Side-chain replacements in an antibody Fv against a Halorhodospira protein

The binder covered a surface of the TIGR03757 family integrating conjugative element protein from Halorhodospira where a helix, mixing hydrophobic and charged side chains, lay beside strands and loops. All structures and binding changes here were computational predictions, unconfirmed by measurement.

Target sequence: MMRRCLPPLLLITLAPLVAWADQRIEVFVADEKTETKARQAASSQAAIYRVDQVQQRLRALESQLPDDPDEALDQARRSLNEAEKQRLEEALRAVALAVGLGIDQVPAVVIDRAAVVYGTTDPGEARQYLREAKDVP

Starting Fv: VH: EVQLVQSGAEVKKPGSSVKVSCKASGYTFTNYFMNWVRQAPGQGLEWMGEIVVKLGFAFYAQKFQGRVTITADKSTSTAYMELSSLRSEDTAVYYCARGDSYYDPYAGYGYWGQGTTVTVSS VL: DIQMTQSPSSLSASVGDRVTITCRISENVVFFLAWYQQKPGKAPKLLIYAVDTLADGVPSRFSGSGSGTDFTLTISSLQPEDFATYYCQHSYRFPFTFGQGTKLEIK

Here is the predicted structure of the unmutated complex.
């Protein structure tokens, strides 16, 4: 299970030393500003997810949508063009992933889905934080 | 052991619907996403959609949106794919495949159902 | 949609040969890349996931490499049972797509 890490708290579940594995980095953010910071800090090997986009995209369709969330999603899917539908579907999946991982704060850097570091968008900073925690006796 | 067992082959007329089932065993059904992939005779693999079983959210390739419905029944550990308004080009083998999870991330489709042949005859 | 092109579309090789199959992808898929083997009449079998992670029970002669948009499946010493069609797949953005396949024939 993935452990929560809150600033200034670091929850480390250090994976056993895997001498050959590259870490898989996923970054969860809730606005364009932190998304931009994550992209500037990330190599091409970090996945970046926006978790605020479902609400934003539904609100952009005006308040004419049904109150029931499932009906609202169905109506939005029927009224969107193909590109907009794809973006909504991806936004929904990003939220589903964050919920299932127990991500309850952003920004969050998730490493190999074994550790989470909150309060940063920078994978390098998150890795450094994990190394320093590993070195503590 | 992980197993995905699908419902049997079906012969359908154009314009009808088919619903294929995929019963999962040997693992916690809600911990993994379920995917549906089809393969027309002599053709490659085509992703149809995915369901996040834990939350009941289904996602579809745009090509099938409006005709496909993917669902899951947690109480029976069974996923379903229903394809409506069938055409001759929907003749294919339909597979369920266990996908990503919260605990075994980035995993490819490590377990597949045996496939369900759906033949749409005109 | 993310386009995935495998090379070659087919090849013949002898037992013991080193075989390389490539997958070129129209967008960066980060590490969401897998390889499958499929034999006639059977469901696909996962070989490699996350670019370079060998799936359980897969012989070590199979390996994956690459990054971003260019990925490679290598069979270091081809065996008779490796006759099959091979597919790459990404799972980064919708729709998740497969390469068109590479048919490997053993001489």
């Amino acid at each position: 299970m993935m452990r929560r890490c809150l600033p200034p708290l670091l929850l480390i579940t250090l994976a056993p030393l895997v001498a050959w594995a590259d870490q898989r980095i996923e970054v969860f953010v809730a606005d364009e500003k932190t998304e931009t910071k994550a992209r500037q800090a990330a190599s091409s090997q970090a996945a970046i997810y926006r978790v605020d986009q479902v609400q934003q995209r539904l609100r952009a369709l005006e308040s004419q949508l049904p109150d029931d969330p499932d009906e609202a999603l169905d109506q939005a899917r029927r009224s969107l063009n193909e590109a907009e539908k794809q973006r909504l579907e991806e936004a929904l999946r990003a939220v589903a992933l964050a919920v299932g991982l127990g991500i309850d704060q952003v920004p969050a850097v998730v490493i190999d889905r074994a550790a989470v570091v909150y309060g940063t968008t920078d994978p390098g900073e998150a890795r450094q934080y994990l190394r320093e925690a590993k070195d503590v006796p | 052991e992980v197993q995905l067992v699908q419902s049997g082959a079906e012969v359908k007329k154009p314009g009808s619907s088919v619903k294929v089932s995929c019963k999962a065993s040997g693992y916690t059904f809600t911990n993994y996403f379920m995917n549906w992939v089809r393969q027309a005779p002599g053709q490659g693999l085509e992703w149809m959609g995915e369901i996040v079983v834990k939350l009941g959210f289904a996602f579809y390739a745009q090509k099938f949106q409006g005709r496909v419905t993917i669902t899951a029944d947690k109480s029976t550990s069974t996923a379903y794919m229903e394809l409506s308004s069938l055409r001759s080009e929907d003749t294919a083998v339909y597979y369920c495949a266990r996908g990503d999870s919260y605990y075994d991330p980035y995993a490819g489709y490590g377990y597949w159902g045996q496939g369900t042949t759906v033949t749409v005859s005109s | 949609d993310i386009q995935m092109t495998q090379s070659p579309s087919s090849l013949s090789a002898s037992v013991g040969d080193r075989v390389t199959i490539t997958c070129r992808i129209s967008e960066n898929v980060v590490f969401f890349l897998a390889w499958y083997q499929q034999k006639p009449g059977k469901a696909p079998k996962l070989l490699i996931y996350a670019v370079d992670t060998l799936a359980d029970g897969v012989p070590s002669r199979f390996s994956g490499s690459g990054s971003g948009t260019d990925f490679t499946l290598t069979i270091s010493s081809l065996q008779p049972e490796d006759f099959a069609t091979y597919y790459c797949q990404h799972s980064y953005r919708f729709p998740f797509t497969f390469g068109q396949g590479t048919k490997l024939e053993i001489k």

Numbering ran sequentially along each chain. Binder residues are marked VH or VL, and unmarked residues belong to the target. Each trial was made on, and compared with, the best design so far, called the template.

Trial 1 combined VH E50R+Y103N with VL F31W. VH Glu50 in CDR-H2 had formed a salt bridge with Arg93, VH Tyr103 in CDR-H3 had touched Met1, and VL Phe31 in CDR-L1 had rested on Arg24, Ile25 and Gln45. Predicted target engagement was reduced relative to the template. No reliable pose emerged, and no single replacement could be blamed.

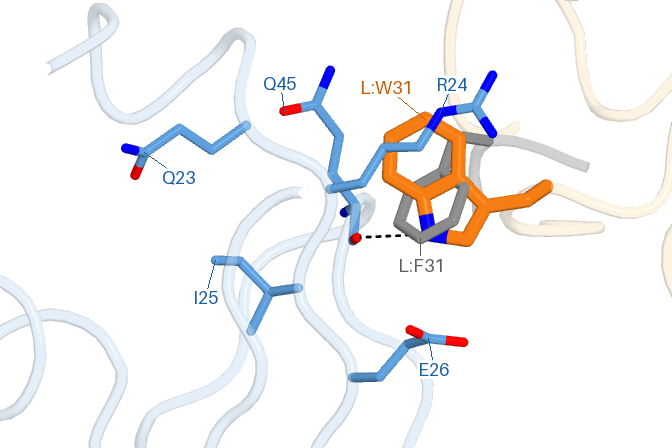
VL F31W near Arg24, Ile25 and Gln45, with the old side chain gray, the new one orange and target residues blue. In every panel, a dashed line is a polar contact in that particular model; the text counts only contacts that most of the models share.

Trial 2 joined VH E50R to VL F31W+V51A, again replacing the partners of Arg93 and the Arg24 patch, along with VL Val51 in CDR-L2, which had no steady contact. This binder underperformed the template in the prediction. Its placement was uncertain, leaving the two replacements shared with trial 1 under suspicion.

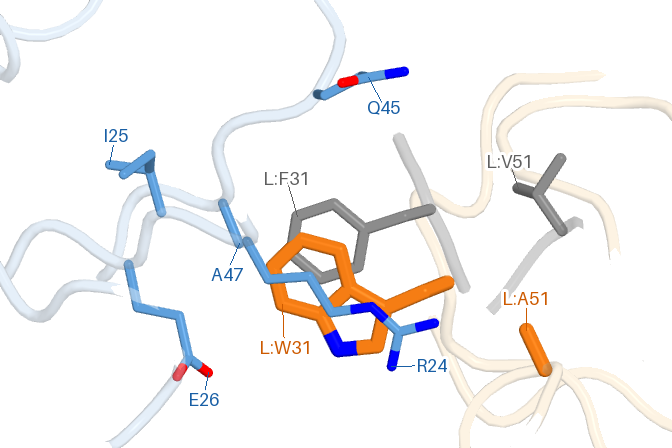
VL F31W+V51A near Arg24, Ile25, Glu26, Gln45 and Ala47.

Trial 3 made VH E50R alone, reversing the charge that had paired with Arg93. Carrying it, the Fv was predicted to be a far weaker binder. It found no dependable pose. In this template, the replacement probably turned an attraction into repulsion between arginines.

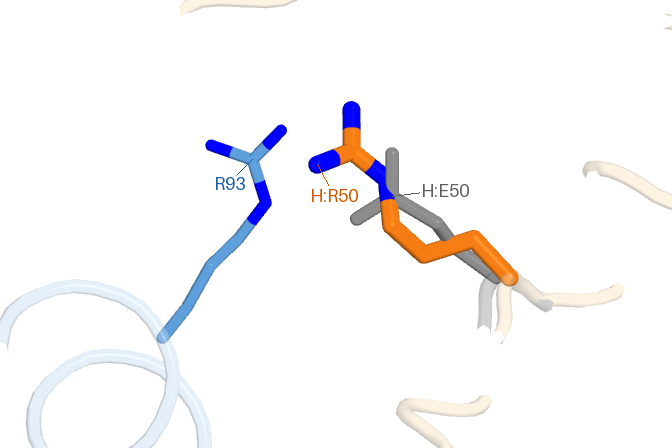
VH E50R beside Arg93, with the variant laid onto the template's pose.

Trial 4 made VL V30L+F31W+F94L. VL Val30 had touched Gln45 and Ala46, next to VL Phe31 on the Arg24 patch. VL Phe94 in CDR-L3 had lain against Glu89, Glu90 and Arg93, with backbone hydrogen bonds to Gln86 and Glu90. The set left the modelled hold tighter and became the template. VL Leu30 reached Ala47, VL Trp31 covered Arg24, Gln45 and Ala46, and VL Leu94 kept the packing and the bond to Gln86. The salt bridge from VL Asp52 to Arg24 was lost. Larger hydrophobic groups in CDR-L1 may have fitted the strands better, though no replacement was isolated.

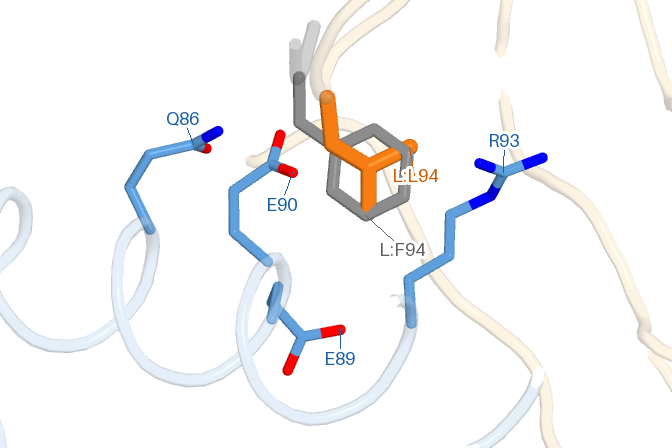
VL F94L beside Gln86, Glu89, Glu90 and Arg93.

Trial 5 combined VH F59R+Y106K with VL F96Q. VH Phe59 in CDR-H2 had packed against Leu92 and Arg93, VH Tyr106 in CDR-H3 had touched Arg24 and hydrogen-bonded to Glu26, and VL Phe96 in CDR-L3 had met Arg93. The variant was predicted to perform far worse than the template. No convincing complex formed, plausibly because aromatic packing was removed while positive charge was added near arginines.

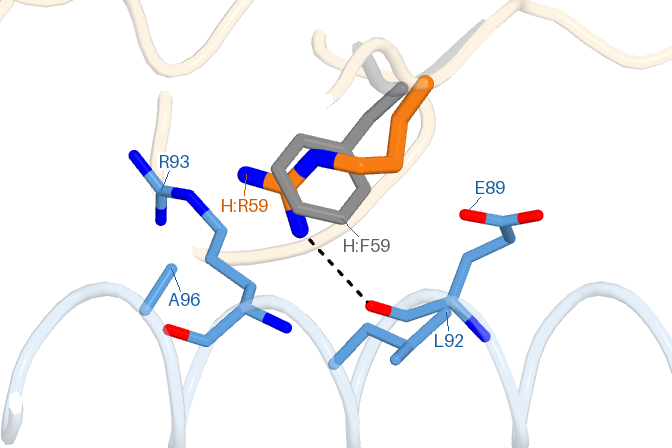
VH F59R near Glu89, Leu92, Arg93 and Ala96.

Trial 6 combined VH F33A with VL L94I+F96S. VH Phe33 in CDR-H1 and VL Phe96 had both leaned on Arg93, while VL Leu94 had contacted Gln86, Glu89, Glu90 and Arg93. The computed effect on binding was about neutral, and the template stayed. The pose shifted: VH Ala33 and VL Ser96 made no steady contact, VL Ile94 kept most of its partners, and CDR-H3 lost its bonds to Arg113. New packing of VH Phe57 on Leu73 and Leu92, and of VH Asp104 on Leu97, may have compensated.

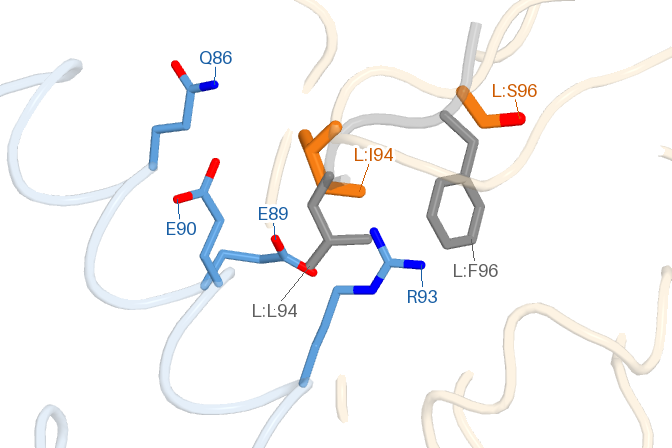
VL L94I+F96S near Gln86, Glu89, Glu90 and Arg93.

Trial 7 made only VH F59N, replacing the ring that had lain on Leu92 and Arg93. Predicted engagement was greatly reduced. The binder could not be placed with confidence, suggesting that a small polar amide was a poor substitute for a broad hydrophobic face against this helix.

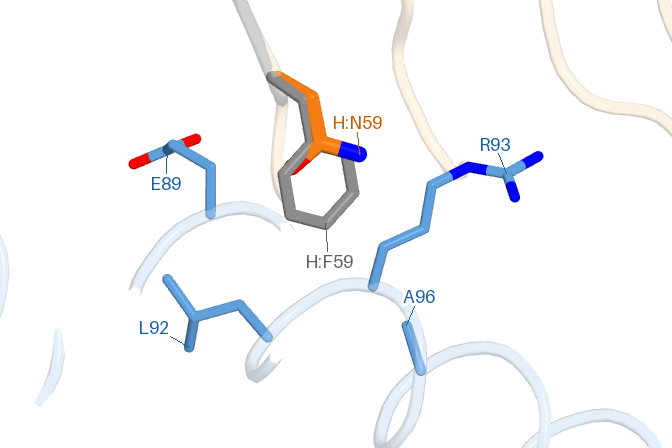
VH F59N near Glu89, Leu92, Arg93 and Ala96, with the variant laid onto the template's pose.

Trial 8 made VH P105H in CDR-H3, where the proline had only grazed Asp112. The modelled binder performed like the template and was not kept. VH His105 brushed Arg24, Asp112 and Arg113, and VL Trp31 gained Glu26. The position seemed too peripheral in this pose to matter much.

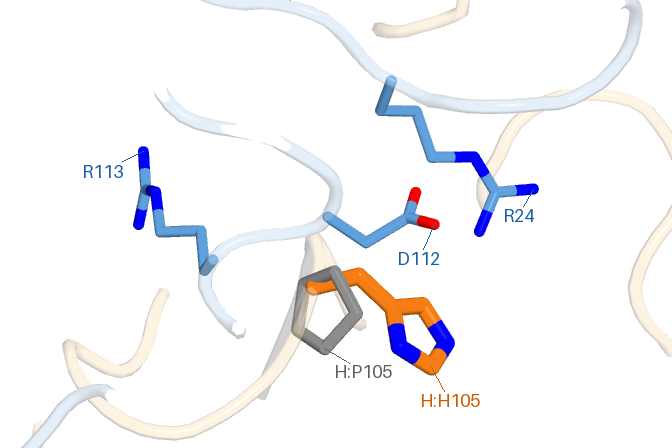
VH P105H near Arg24, Asp112 and Arg113.

Trial 9 combined VH F59D with VL F32I+F96H. VH Phe59 had covered Leu92 and Arg93, VL Phe32 in CDR-L1 had touched Ala47, and VL Phe96 had touched Arg93. With these replacements, the Fv was expected to bind far more weakly. No trustworthy pose resulted. Losing the ring at VH 59 may have been enough, as in trial 7.

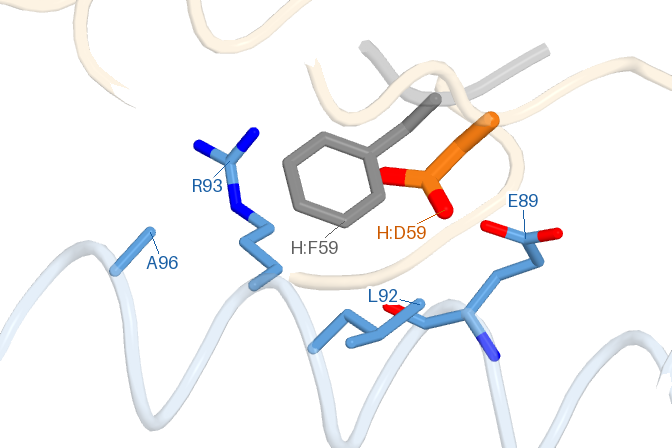
VH F59D near Glu89, Leu92, Arg93 and Ala96.

Trial 10 made VL L30H, where the leucine had rested on Ala47. This left the predicted hold looser. VL His30 nevertheless packed against Ala46 and Ala47 and hydrogen-bonded to the Ser44 backbone. The contacts did not explain the decline, although shielding a polar ring from water may have cost more than the bond returned.

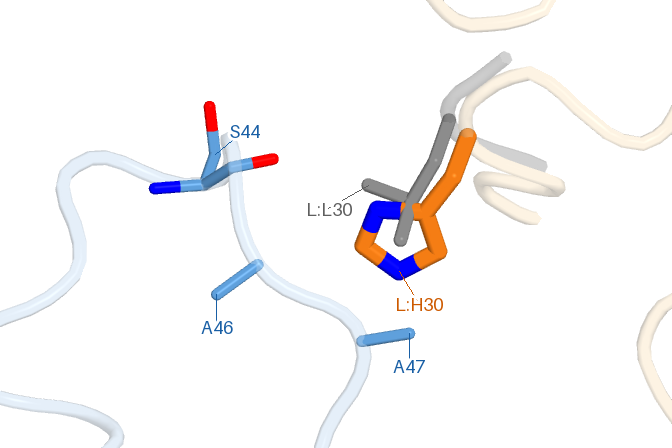
VL L30H beside Ser44, Ala46 and Ala47.

Trial 11 made VH E50R+L55V+Y103N. VH Glu50 had paired with Arg93, VH Leu55 in CDR-H2 had packed against Ala96 and Val99, and VH Tyr103 had no steady contact in this template. The variant performed better in the prediction and became the template. The pose shifted, and VH Arg50 formed a salt bridge with Glu89, though it remained close to Arg93. VH Val55 only skimmed Leu92, and VH Asn103 met Gly100. VH Phe33 gained Ala96, VH Val52 gained Leu92, and VH Phe59 exchanged Arg93 for Lys85, while VH Asp100 and VH Ser101 released Arg113. The shift apparently gave the arginine an acidic partner, but the replacement that enabled it was not identified.

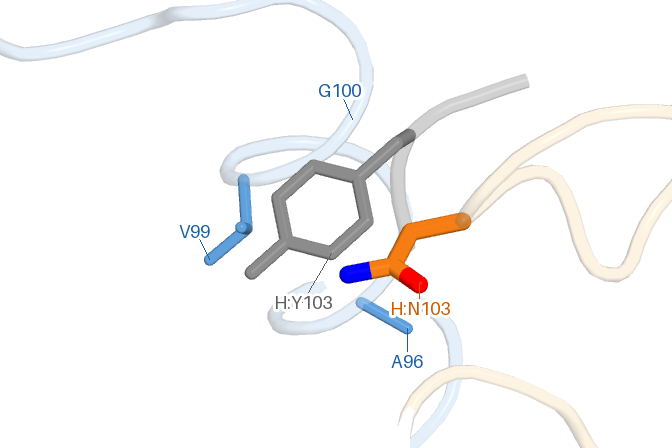
VH Y103N near Ala96, Val99 and Gly100, with the old binder laid onto the new pose.

Trial 12 combined VH F57R+F59I with VL D52N. VH Phe57 in CDR-H2 had touched Leu88, VH Phe59 had spanned Lys85, Leu88, Glu89 and Leu92, and VL Asp52 in CDR-L2 had regained its salt bridge with Arg24. The predicted effect on binding was strongly detrimental. The pose was unresolved, perhaps because rings were stripped from the leucine patch and an ion pair was removed at once.

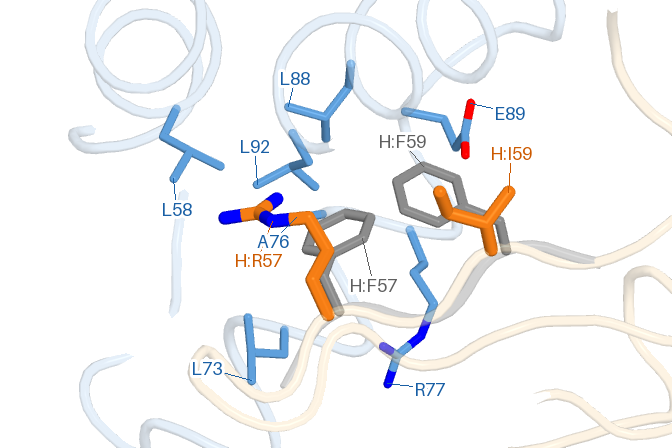
VH F57R+F59I near Leu73, Arg77, Leu88, Glu89 and Leu92, with the variant laid onto the template's pose.

Trial 13 combined VH P105M with VL L94G+F96L. VH Pro105 now sat against Arg93, Ala96 and Leu97, VL Leu94 against Gln86 and Glu89, and VL Phe96 against Glu89 and Arg93. Computed engagement fell far below that of the template. No credible pose was found. Trading proline away and introducing glycine may have made both loops too flexible, besides thinning their packing on the helix.

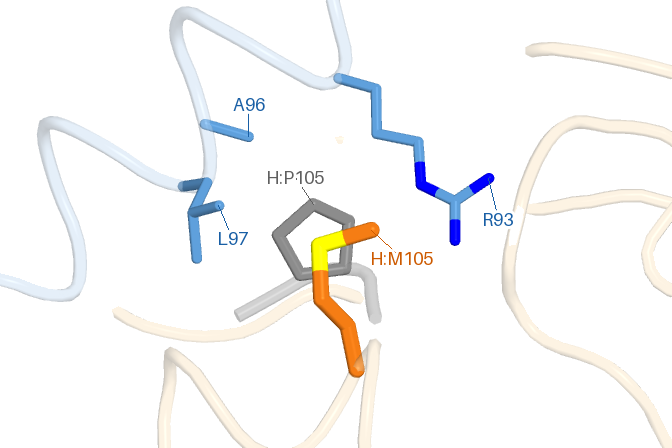
VH P105M near Arg93, Ala96 and Leu97.

Trial 14 made VH D100L in CDR-H3, where the aspartate no longer had a steady target contact. This binder was predicted to outperform the template and replaced it. VH Leu100 made no steady contact either, but VH Tyr102 gained Gly100 and VH Asn103 formed a backbone-to-backbone hydrogen bond with Leu97. VH Pro105 lost Leu97, and VL Leu94 lost Glu89. The benefit was presumably indirect, with removal of an unneeded charge letting the loop settle differently.

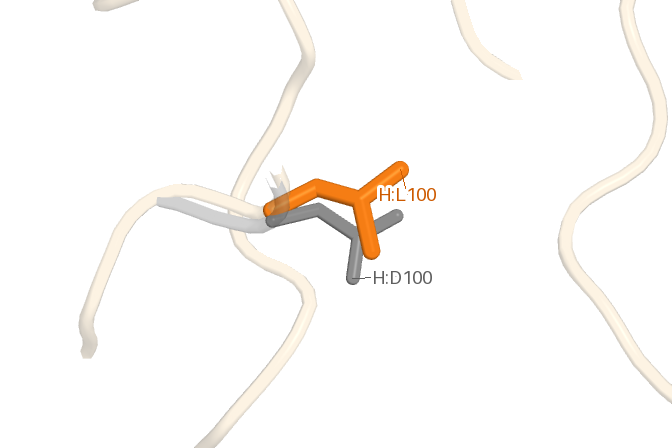
VH D100L, with no target residue close enough to be drawn.

Trial 15 made VL L30D, where the leucine had packed against Gln45 and Ala47. Carrying it, the Fv was modelled as a far weaker binder. VL Asp30 hardly reached Ala47, and VH Phe57 lost Arg77, although VL Leu94 regained Glu89. Together with the histidine result, this suggested that the uncharged patch preferred a hydrophobic partner.

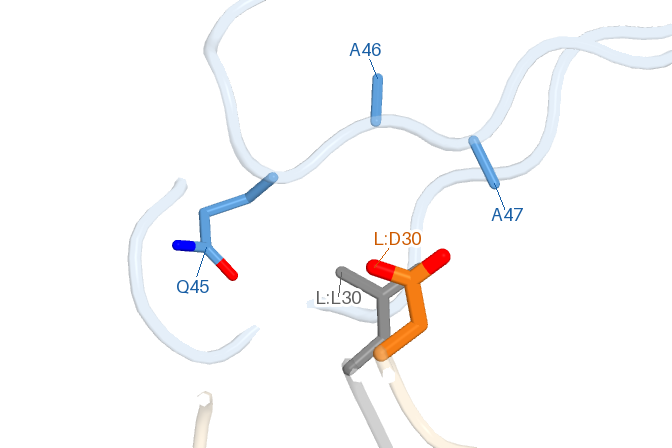
VL L30D near Gln45, Ala46 and Ala47.

Trial 16 combined VH F57Y+S101T with VL V51A. VH Phe57 had nestled among Leu73, Arg77, Leu80 and Leu88, VH Ser101 in CDR-H3 had no steady contact, and VL Val51 had grazed Arg24. The predicted hold stayed about as it was, and the template was retained. VH Tyr57 kept only Leu88, while VH Thr101 stayed clear and VL Ala51 still skimmed Arg24. Hydrogen bonds from VH Gly56 to Arg77 and VH Tyr106 to Arg93 disappeared, and VL Leu94 regained Glu89. The contacts did not explain why the losses cost so little.

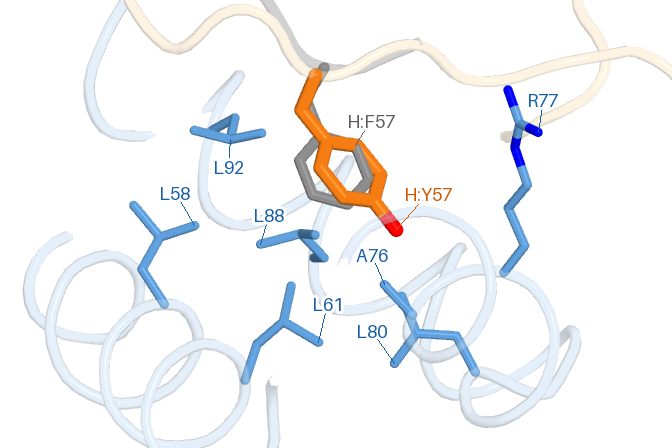
VH F57Y near Leu58, Arg77, Leu80, Leu88 and Leu92.

The best design overall came from trial 14 and carried VH E50R+L55V+D100L+Y103N with VL V30L+F31W+F94L. It was predicted to bind far better than the starting Fv, with a confidently modelled interface.

Final Fv: VH: EVQLVQSGAEVKKPGSSVKVSCKASGYTFTNYFMNWVRQAPGQGLEWMGRIVVKVGFAFYAQKFQGRVTITADKSTSTAYMELSSLRSEDTAVYYCARGLSYNDPYAGYGYWGQGTTVTVSS VL: DIQMTQSPSSLSASVGDRVTITCRISENVLWFLAWYQQKPGKAPKLLIYAVDTLADGVPSRFSGSGSGTDFTLTISSLQPEDFATYYCQHSYRLPFTFGQGTKLEIK

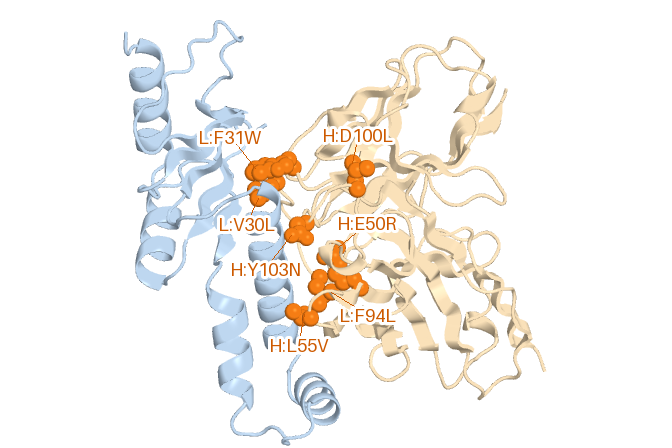
The final complex, with the target pale blue, the binder pale orange and side chains that differ from the start as orange spheres.

The predictions favored aromatic cover for the helical surface, with VH Phe59 across Lys85, Leu88, Glu89 and Leu92, and a ring at VH 57 against the neighboring leucines. Every variant lacking VH Phe59 fared far worse, though only asparagine was tested alone. Arg93 was surrounded by VH Phe33, VH Pro105, VH Tyr106 and VL Phe96, although an earlier pose had tolerated losing both phenylalanines. At the strands, the preferred design placed hydrophobic VL Leu30, VL Trp31 and VL Phe32 around Ala47.

Charges were favored where the pose supplied a partner: VH Arg50 with Glu89, VH Asp104 with Arg113, and VL Asp52 with Arg24. At VH 100, leucine was preferred once aspartate had lost its target partners. The predictions argued against polar or charged side chains at VH 59 and VL 30, and against arginine at VH 50 where it faced Arg93 without reaching Glu89.